Client: This site on acylphosphatase mixes exposed hydrophobic side chains with charged ones, and with backbone groups that need hydrogen-bond partners once water is displaced. How does a nanobody cover the greasy parts while satisfying the polar ones?

The target sequence is: MMSKAAAVRLSFGGRVQGVGFREFTRRQAADFNLAGYVKNMPDGSLQVVAEGQRPDILHFIENLMSGPPGAIVKTVDTQWIEPAGGYADFQIAY

The starting nanobody is: QGQLVESGGGLVQPGGSLRLSCADAGDIARGNVHAWYRQAPGKERELVARITLSGFTSWADFVKGRFTISRDNAKSTLYLQMNSLKPEDTAMYYCARFDLNEGTSRFDEYWGQGTRVTVSA

This is the structural model for those sequences.
Amino acid sequence: MMSKAAAVRLSFGGRVQGVGFREFTRRQAADFNLAGYVKNMPDGSLQVVAEGQRPDILHFIENLMSGPPGAIVKTVDTQWIEPAGGYADFQIAY
Amino acid sequence: QGQLVESGGGLVQPGGSLRLSCADAGDIARGNVHAWYRQAPGKERELVARITLSGFTSWADFVKGRFTISRDNAKSTLYLQMNSLKPEDTAMYYCARFDLNEGTSRFDEYWGQGTRVTVSA
């Protein structure tokens, strides 16, 4: 099937740093064959960029809303963006 | 609407089992995340387990495979099956539902009143 790849930029707010969320995100992205990155932001939020098939991205987002056990997700901002196409895998960025 | 009511708590011996229920009088499919939390006397409320609409689950480390969270959408009920109970599991257990408000990007939180679990010899 010739589906156009999709991409999303997510911002998670709350207790989302120092709780294993970046590794959790990387594992979820691998399970859904998504490329991109996850990064702790200076304002305390967690930024995620993910590229792949839209249905996979939607399931990925839903799982991230739960987060790892130590997280408390208070806010989720979702921006669908144009795929950049430059990611070979999904990595933790610093 | 959006009222959560827990039941199934009680007194049980170490190694025993209990099944907690949480009736979600609102539409259970509205919640992006459902969860069980617990609070022992003098301690802060802590996560036990979470479940998403698609059925993805996560647990606190202390659960170590002893508890199972599940939902029955037809009955609008959230469950926590607790096995191999220990005295340190003694607490008030609360269910919660978190609905993402896409207009504000914030979760609206709904909490039950709690059901007490006591594990003692």

Consultant: Every structure and outcome here is a computed picture of the interface, and none is measured. Numbering runs sequentially along each chain. At the start, the binder's CDR1 and CDR2 meet the target helix carrying E62, M65 and S66, while CDR3 pairs with the strand carrying K74 and V76. Each variant is compared with the baseline, the best design so far.

Client: What about swapping the binder's S to Q at position 105 and F to Y at position 107?

Consultant: S105 hydrogen-bonds to the backbone of target V76 through both backbone and hydroxyl. F107 lies against target M65, V73, K74 and V76 and pairs backbones with K74. The calculation strongly disfavors this variant, leaving its placement uncertain. Larger polar groups may crowd the strand.

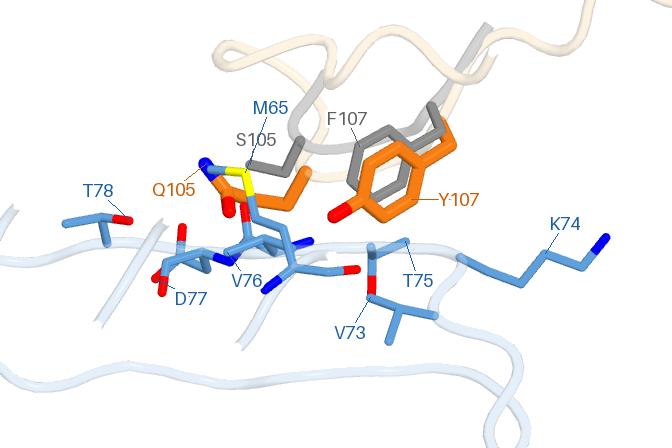
S to Q at position 105 and F to Y at position 107 are overlaid on the baseline pose, with old side chains gray, new ones orange, and target M65 and V73 through T78 blue. The close-ups each come from a single predicted structure, whose polar contacts are dashed; the description keeps to bonds found in a majority of the models.

Client: And S to G at position 105 alone, where serine bonds to target V76?

Consultant: That is heavily disfavored, and no reliable arrangement emerges. Glycine probably makes the loop too flexible to hold its strand pairing.

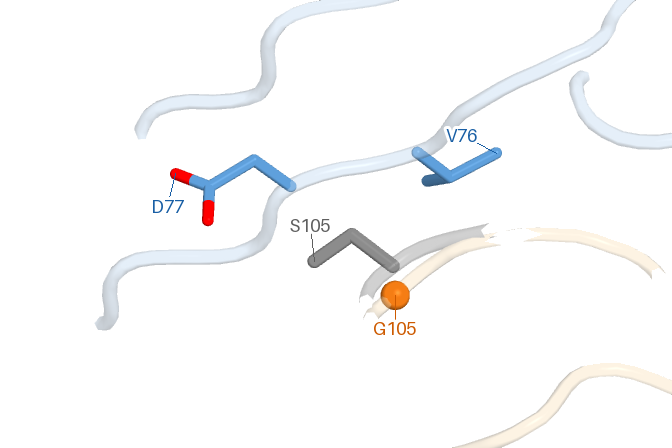
S to G at position 105 is overlaid on the baseline pose beside target V76 and D77.

Client: How about F to Y at position 56 with R to Y at position 106?

Consultant: F56 nestles among target F24, Q28 and N63, and R106 touches target T75. The pair is strongly disfavored by the calculation, with no dependable complex. An added hydroxyl may fit poorly at 56, though neither swap is isolated.

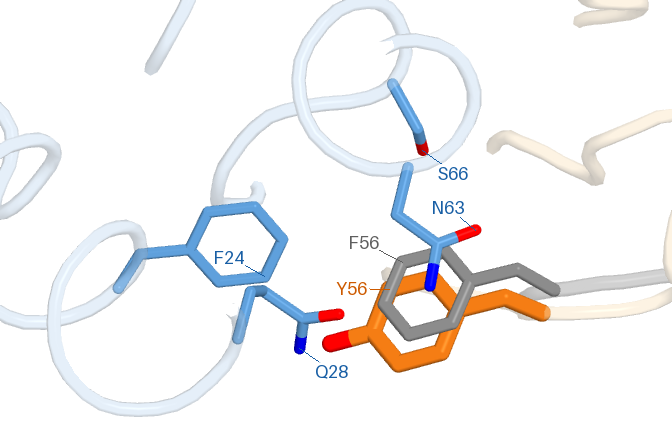
F to Y at position 56 appears with target F24, Q28, N63 and S66.

Client: Suppose we take F to L at position 56 and S to M at position 105.

Consultant: These replace the ring beside target F24 and the serine bonded to target V76. The variant is sharply disfavored and its contacts are uncertain. Lost aromatic packing or a long side chain at the strand could be responsible.

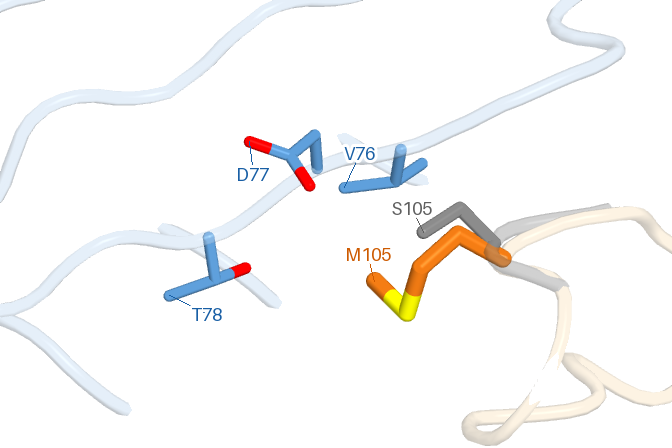
S to M at position 105 is overlaid on the baseline pose near target V76, D77 and T78.

Client: What of F to W at position 56 and F to R at position 107?

Consultant: Both phenylalanines cover hydrophobic surface, around target F24 and M65 respectively. The calculation strongly disfavors the change and cannot place the binder reliably. Tryptophan may be too bulky, or arginine's charge may suit its nonpolar surroundings poorly.

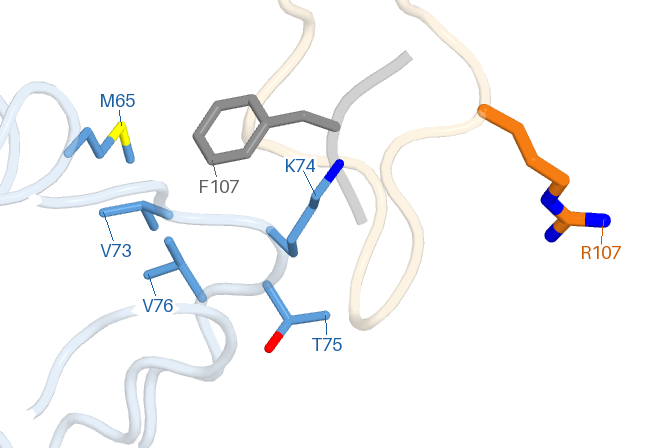
F to R at position 107 is overlaid on the baseline pose near target M65 and V73 through V76.

Client: And R to L at position 50 with T to K at position 52?

Consultant: R50 hydrogen-bonds to the backbone of target S66, P68 and A71, while T52 rests against target E62. This is heavily disfavored, without a trustworthy pose. Arginine can donate to several carbonyls at a helix end and leucine cannot, a plausible cause, although the lysine may contribute.

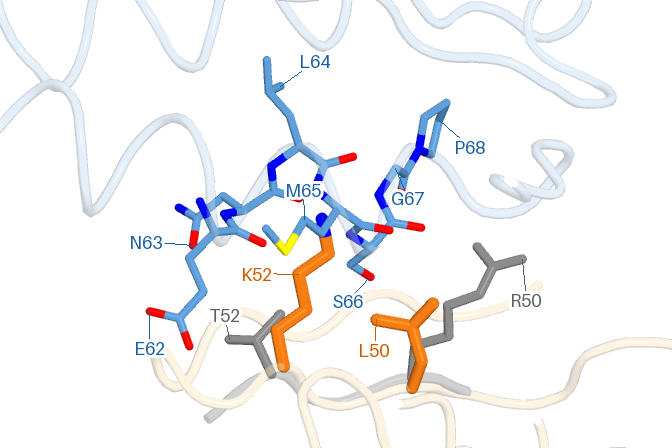
R to L at position 50 and T to K at position 52 are overlaid on the baseline pose along target E62 through P68.

Client: What happens with S to K at position 54 and S to T at position 58?

Consultant: The backbone of binder S54 bonds to target E62, and binder S58 bonds to target S66. The calculation strongly disfavors the pair, and the docking is unresolved. Lysine near a glutamate sounds attractive, so the contacts offer no clear explanation.

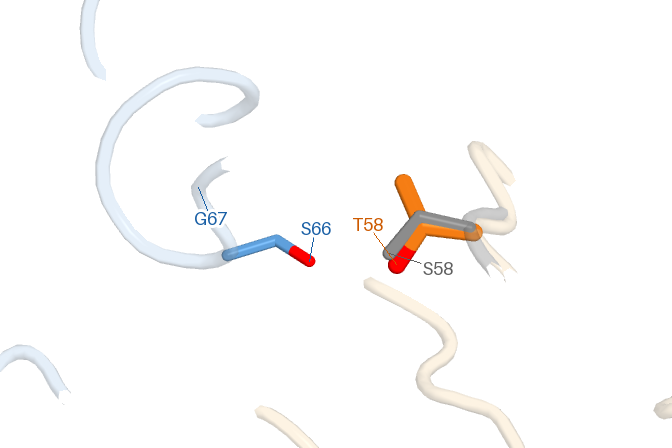
S to T at position 58 is overlaid on the baseline pose beside target S66 and G67.

Client: How does L to V at position 53 fare with S to D at position 54?

Consultant: Both old residues bond to target E62 through their backbones. The variant is sharply disfavored, with no settled placement. Aspartate may repel that glutamate.

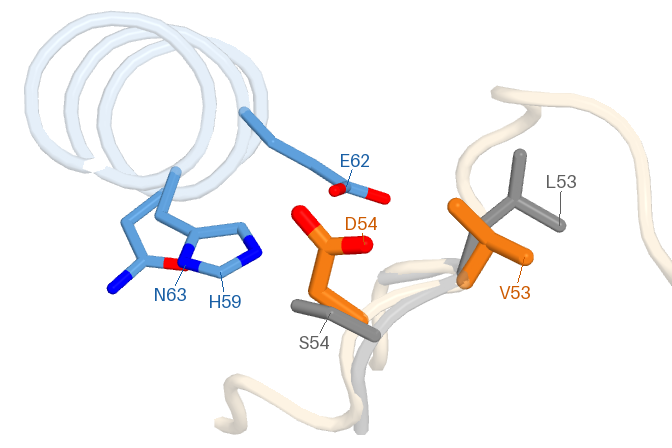
L to V at position 53 and S to D at position 54 are overlaid on the baseline pose near target H59, E62 and N63.

Client: What about N to M at position 32 and S to V at position 105?

Consultant: N32 touches target M65, and S105 bonds to target V76. The calculation is about neutral, so the baseline stays. M32 finds no steady partner, while V105 keeps the backbone pairing. The binder shifts, gaining contacts with target I61, D77 and T78 and losing some with S66 and P69. Those changes may cancel out.

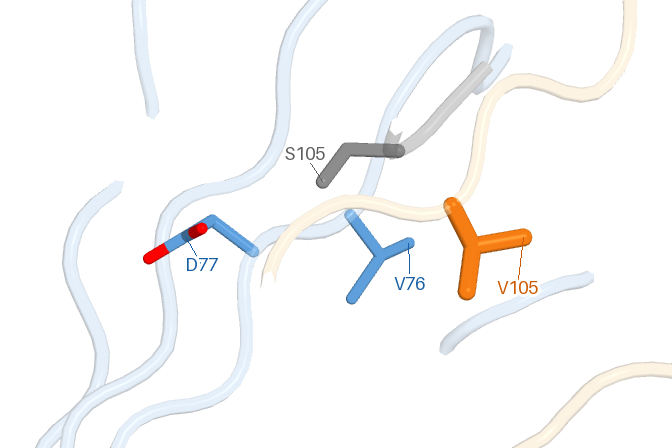
S to V at position 105 appears beside target V76 and D77.

Client: And S to D at position 54 with L to I at position 100?

Consultant: S54 bonds to target E62, and L100 leans on target V76. This is strongly disfavored, and the pose is unreliable. Both variants containing D54 fare badly, which fits charge repulsion, but neither isolates it.

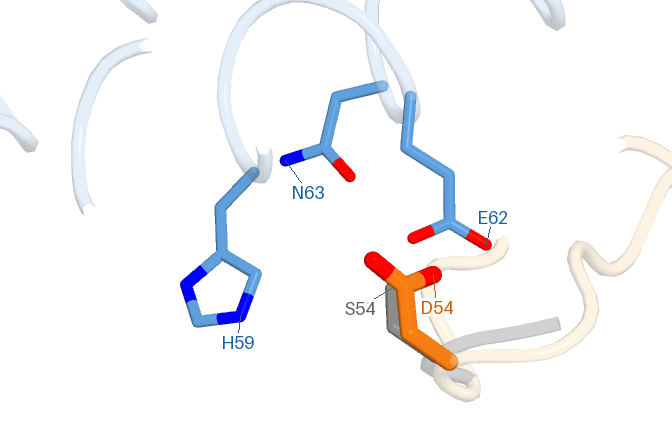
S to D at position 54 is overlaid on the baseline pose near target H59, E62 and N63.

Client: How about L to R at position 53 and F to V at position 107?

Consultant: L53 offers target E62 only a backbone bond, while F107 spans target M65 and the strand. This variant is favored by the calculation, and both swaps enter the baseline. R53 lies against E62 and forms a salt bridge. V107 keeps target V73 and K74, including the backbone pairing, but gives up M65 and V76, and binder R106 loosens from target T75. The salt bridge plausibly helps, though the credit cannot be divided.

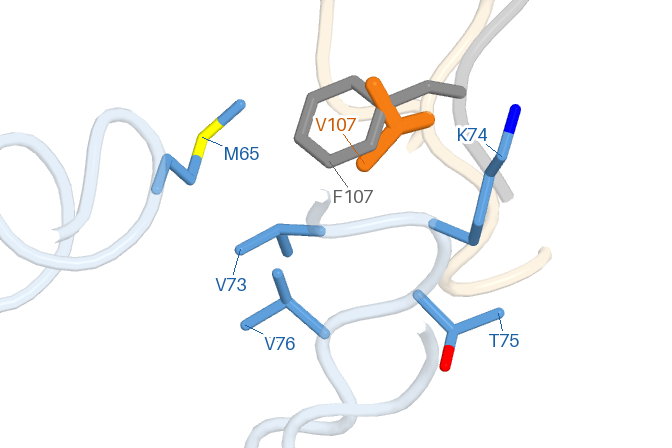
F to V at position 107 appears with target M65 and V73 through V76.

Client: What of R to T at position 50 with V to G at position 107?

Consultant: R50 holds the target backbone at S66, P68 and A71, and V107 sits against target V73 and K74. The calculation heavily disfavors the pair and yields no credible placement. Threonine is probably too short to bridge those carbonyls, and glycine may loosen the strand.

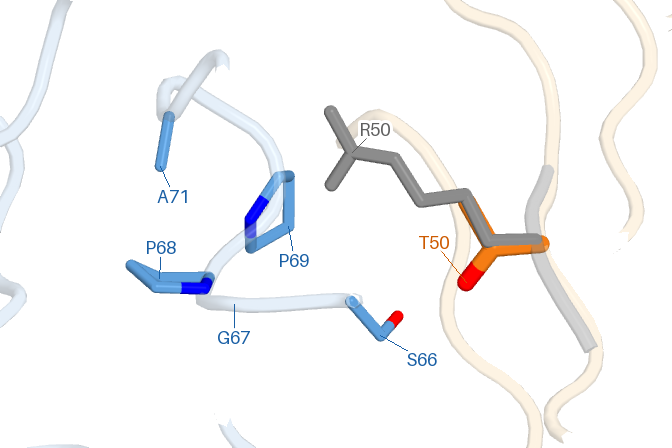
R to T at position 50 is overlaid on the baseline pose near target S66 through P69 and A71.

Client: Suppose we take T to S at position 52 and R to H at position 53.

Consultant: In this baseline T52 only grazes target E62, N63 and S66, while R53 makes the salt bridge. The variant is strongly disfavored. S52 gains a hydrogen bond to E62, but H53 has no lasting contact. A shorter, mostly neutral histidine seems a poor substitute for arginine.

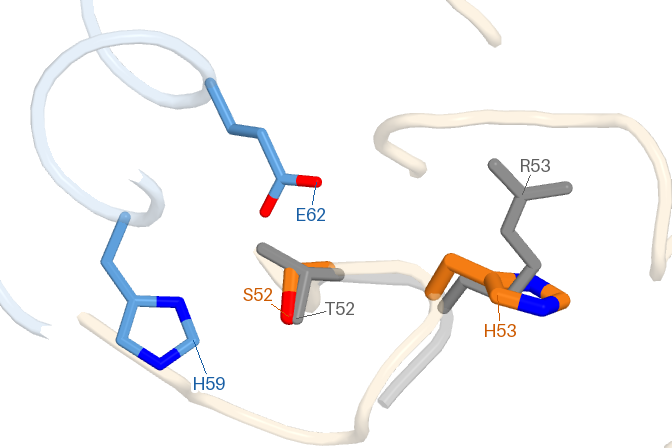
T to S at position 52 and R to H at position 53 appear near target H59 and E62, with the old binder overlaid on the new pose.

Client: And V to D at position 107, where valine touches target V73 and K74?

Consultant: The calculation sharply disfavors it, leaving the interface undefined. Despite the nearby lysine, this spot appears to need nonpolar contact, and partly burying a carboxylate is costly.

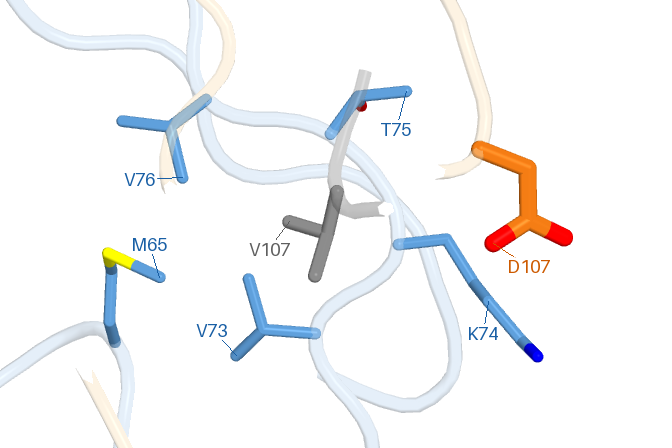
V to D at position 107 is overlaid on the baseline pose near target M65 and V73 through V76.

Client: What about S to T at position 105 and V to I at position 107?

Consultant: S105 bonds to target V76 and now touches D77, while V107 meets target V73 and K74. These modest swaps are strongly disfavored. Yet both backbone pairings survive, I107 additionally reaches target M65, T75 and V76, and binder S54 meets target H59. The contacts do not explain the result, a reminder that touching more surface need not improve a design.

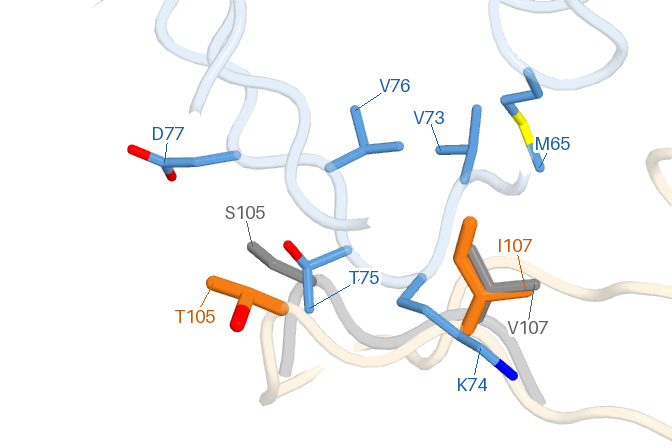
S to T at position 105 and V to I at position 107 appear with target M65 and V73 through D77.

Client: How does S to N at position 58 fare?

Consultant: Binder S58 now only brushes target S66 and G67. The calculation favors this swap, and it joins the baseline. N58 hydrogen-bonds to the backbone of target G67, probably because its longer amide spans a gap that serine cannot.

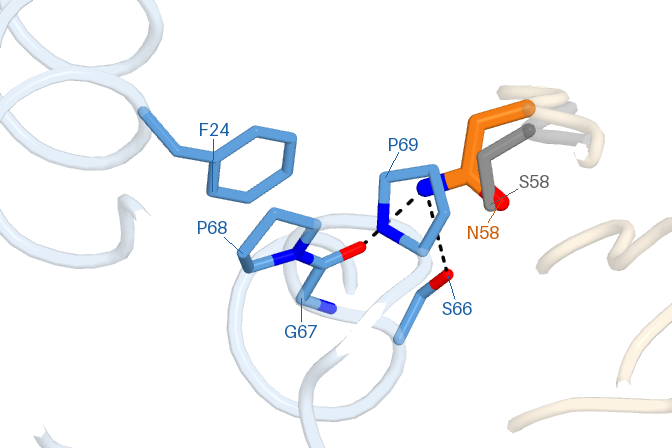
S to N at position 58 appears with target F24 and S66 through P69.

Client: And G to L at position 31 with S to A at position 105?

Consultant: G31 has no steady target contact, while S105 bonds to target V76 and touches D77. The pair is favored, and both are carried forward. L31 settles against target L58, I61 and E62. A105 loses the hydroxyl bond but keeps the backbone pairing and the D77 contact. Binder T52 gains a hydrogen bond to target N63, while binder N32 leaves target M65 and switches its E62 bond to its own backbone. New hydrophobic coverage is a likely benefit, but neither swap is isolated.

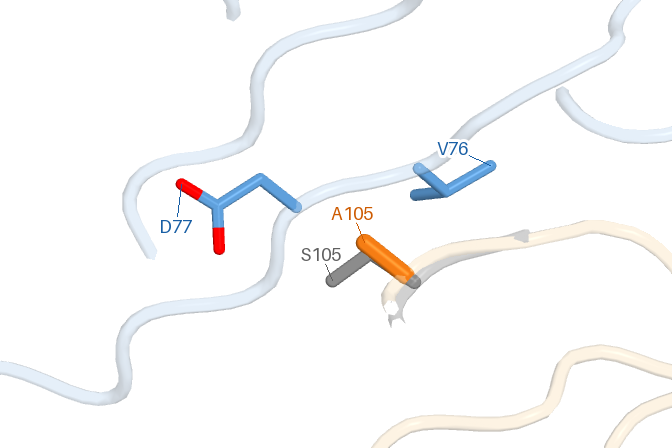
S to A at position 105 appears beside target V76 and D77.

Client: What happens with T to E at position 52 and R to L at position 106?

Consultant: T52 bonds to target N63, and R106 only skims target K74 and T75. This variant is heavily disfavored by the calculation. L106 remains peripheral, while E52 bonds to target H59 but sits close to the like charge of E62. Some contacts appear elsewhere, but CDR1 loses others with target I61, E62 and M65. Repulsion is the likeliest reading.

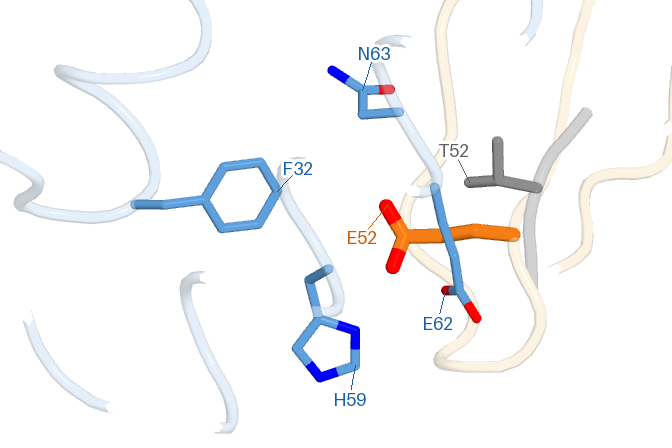
T to E at position 52 appears with target F32, H59, E62 and N63.

Client: Which design comes out best overall?

Consultant: The one carrying L31, R53, N58, A105 and V107. It is strongly favored over the start, and its interface is confidently predicted.

Its sequence is: QGQLVESGGGLVQPGGSLRLSCADAGDIARLNVHAWYRQAPGKERELVARITRSGFTNWADFVKGRFTISRDNAKSTLYLQMNSLKPEDTAMYYCARFDLNEGTARVDEYWGQGTRVTVSA

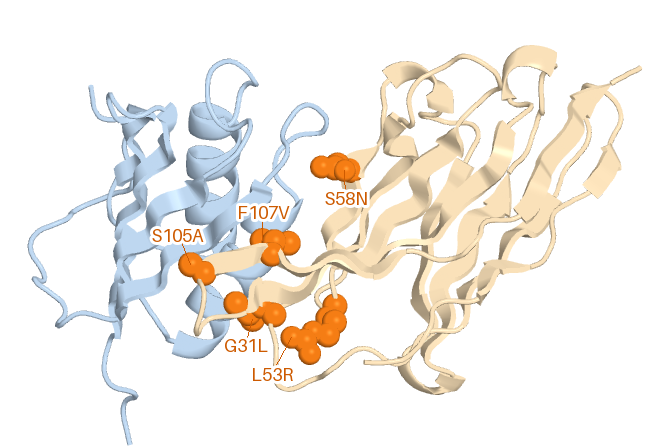
The final complex shows the target in pale blue and the binder in pale orange, with side chains that differ from the start as orange spheres.

Client: So what does this target want from a binder?

Consultant: Along the target helix, the predictions favor arginine at binder position 53 to pair with E62, leucine at 31 over target L58 and I61, and small neutral residues at 52 and 54. Where that helix turns into a loop, they favor hydrogen-bond donors long enough to reach its backbone, binder R50 and N58, with binder F56 against target F24 nearby.

Along the strand, they favor backbone pairing with target V76 and K74 through the compact, nonpolar A105 and V107. Binder L100 covers target M65 and V76, and binder E109 forms a salt bridge with K74.

They argue against glycine at 105, aspartate at 107 and, less directly, acids near target E62 or replacing binder R50 and F56. Most swaps come in pairs, so the preference for N58 and the penalties for G105 and D107 are the firmest of these predicted lessons.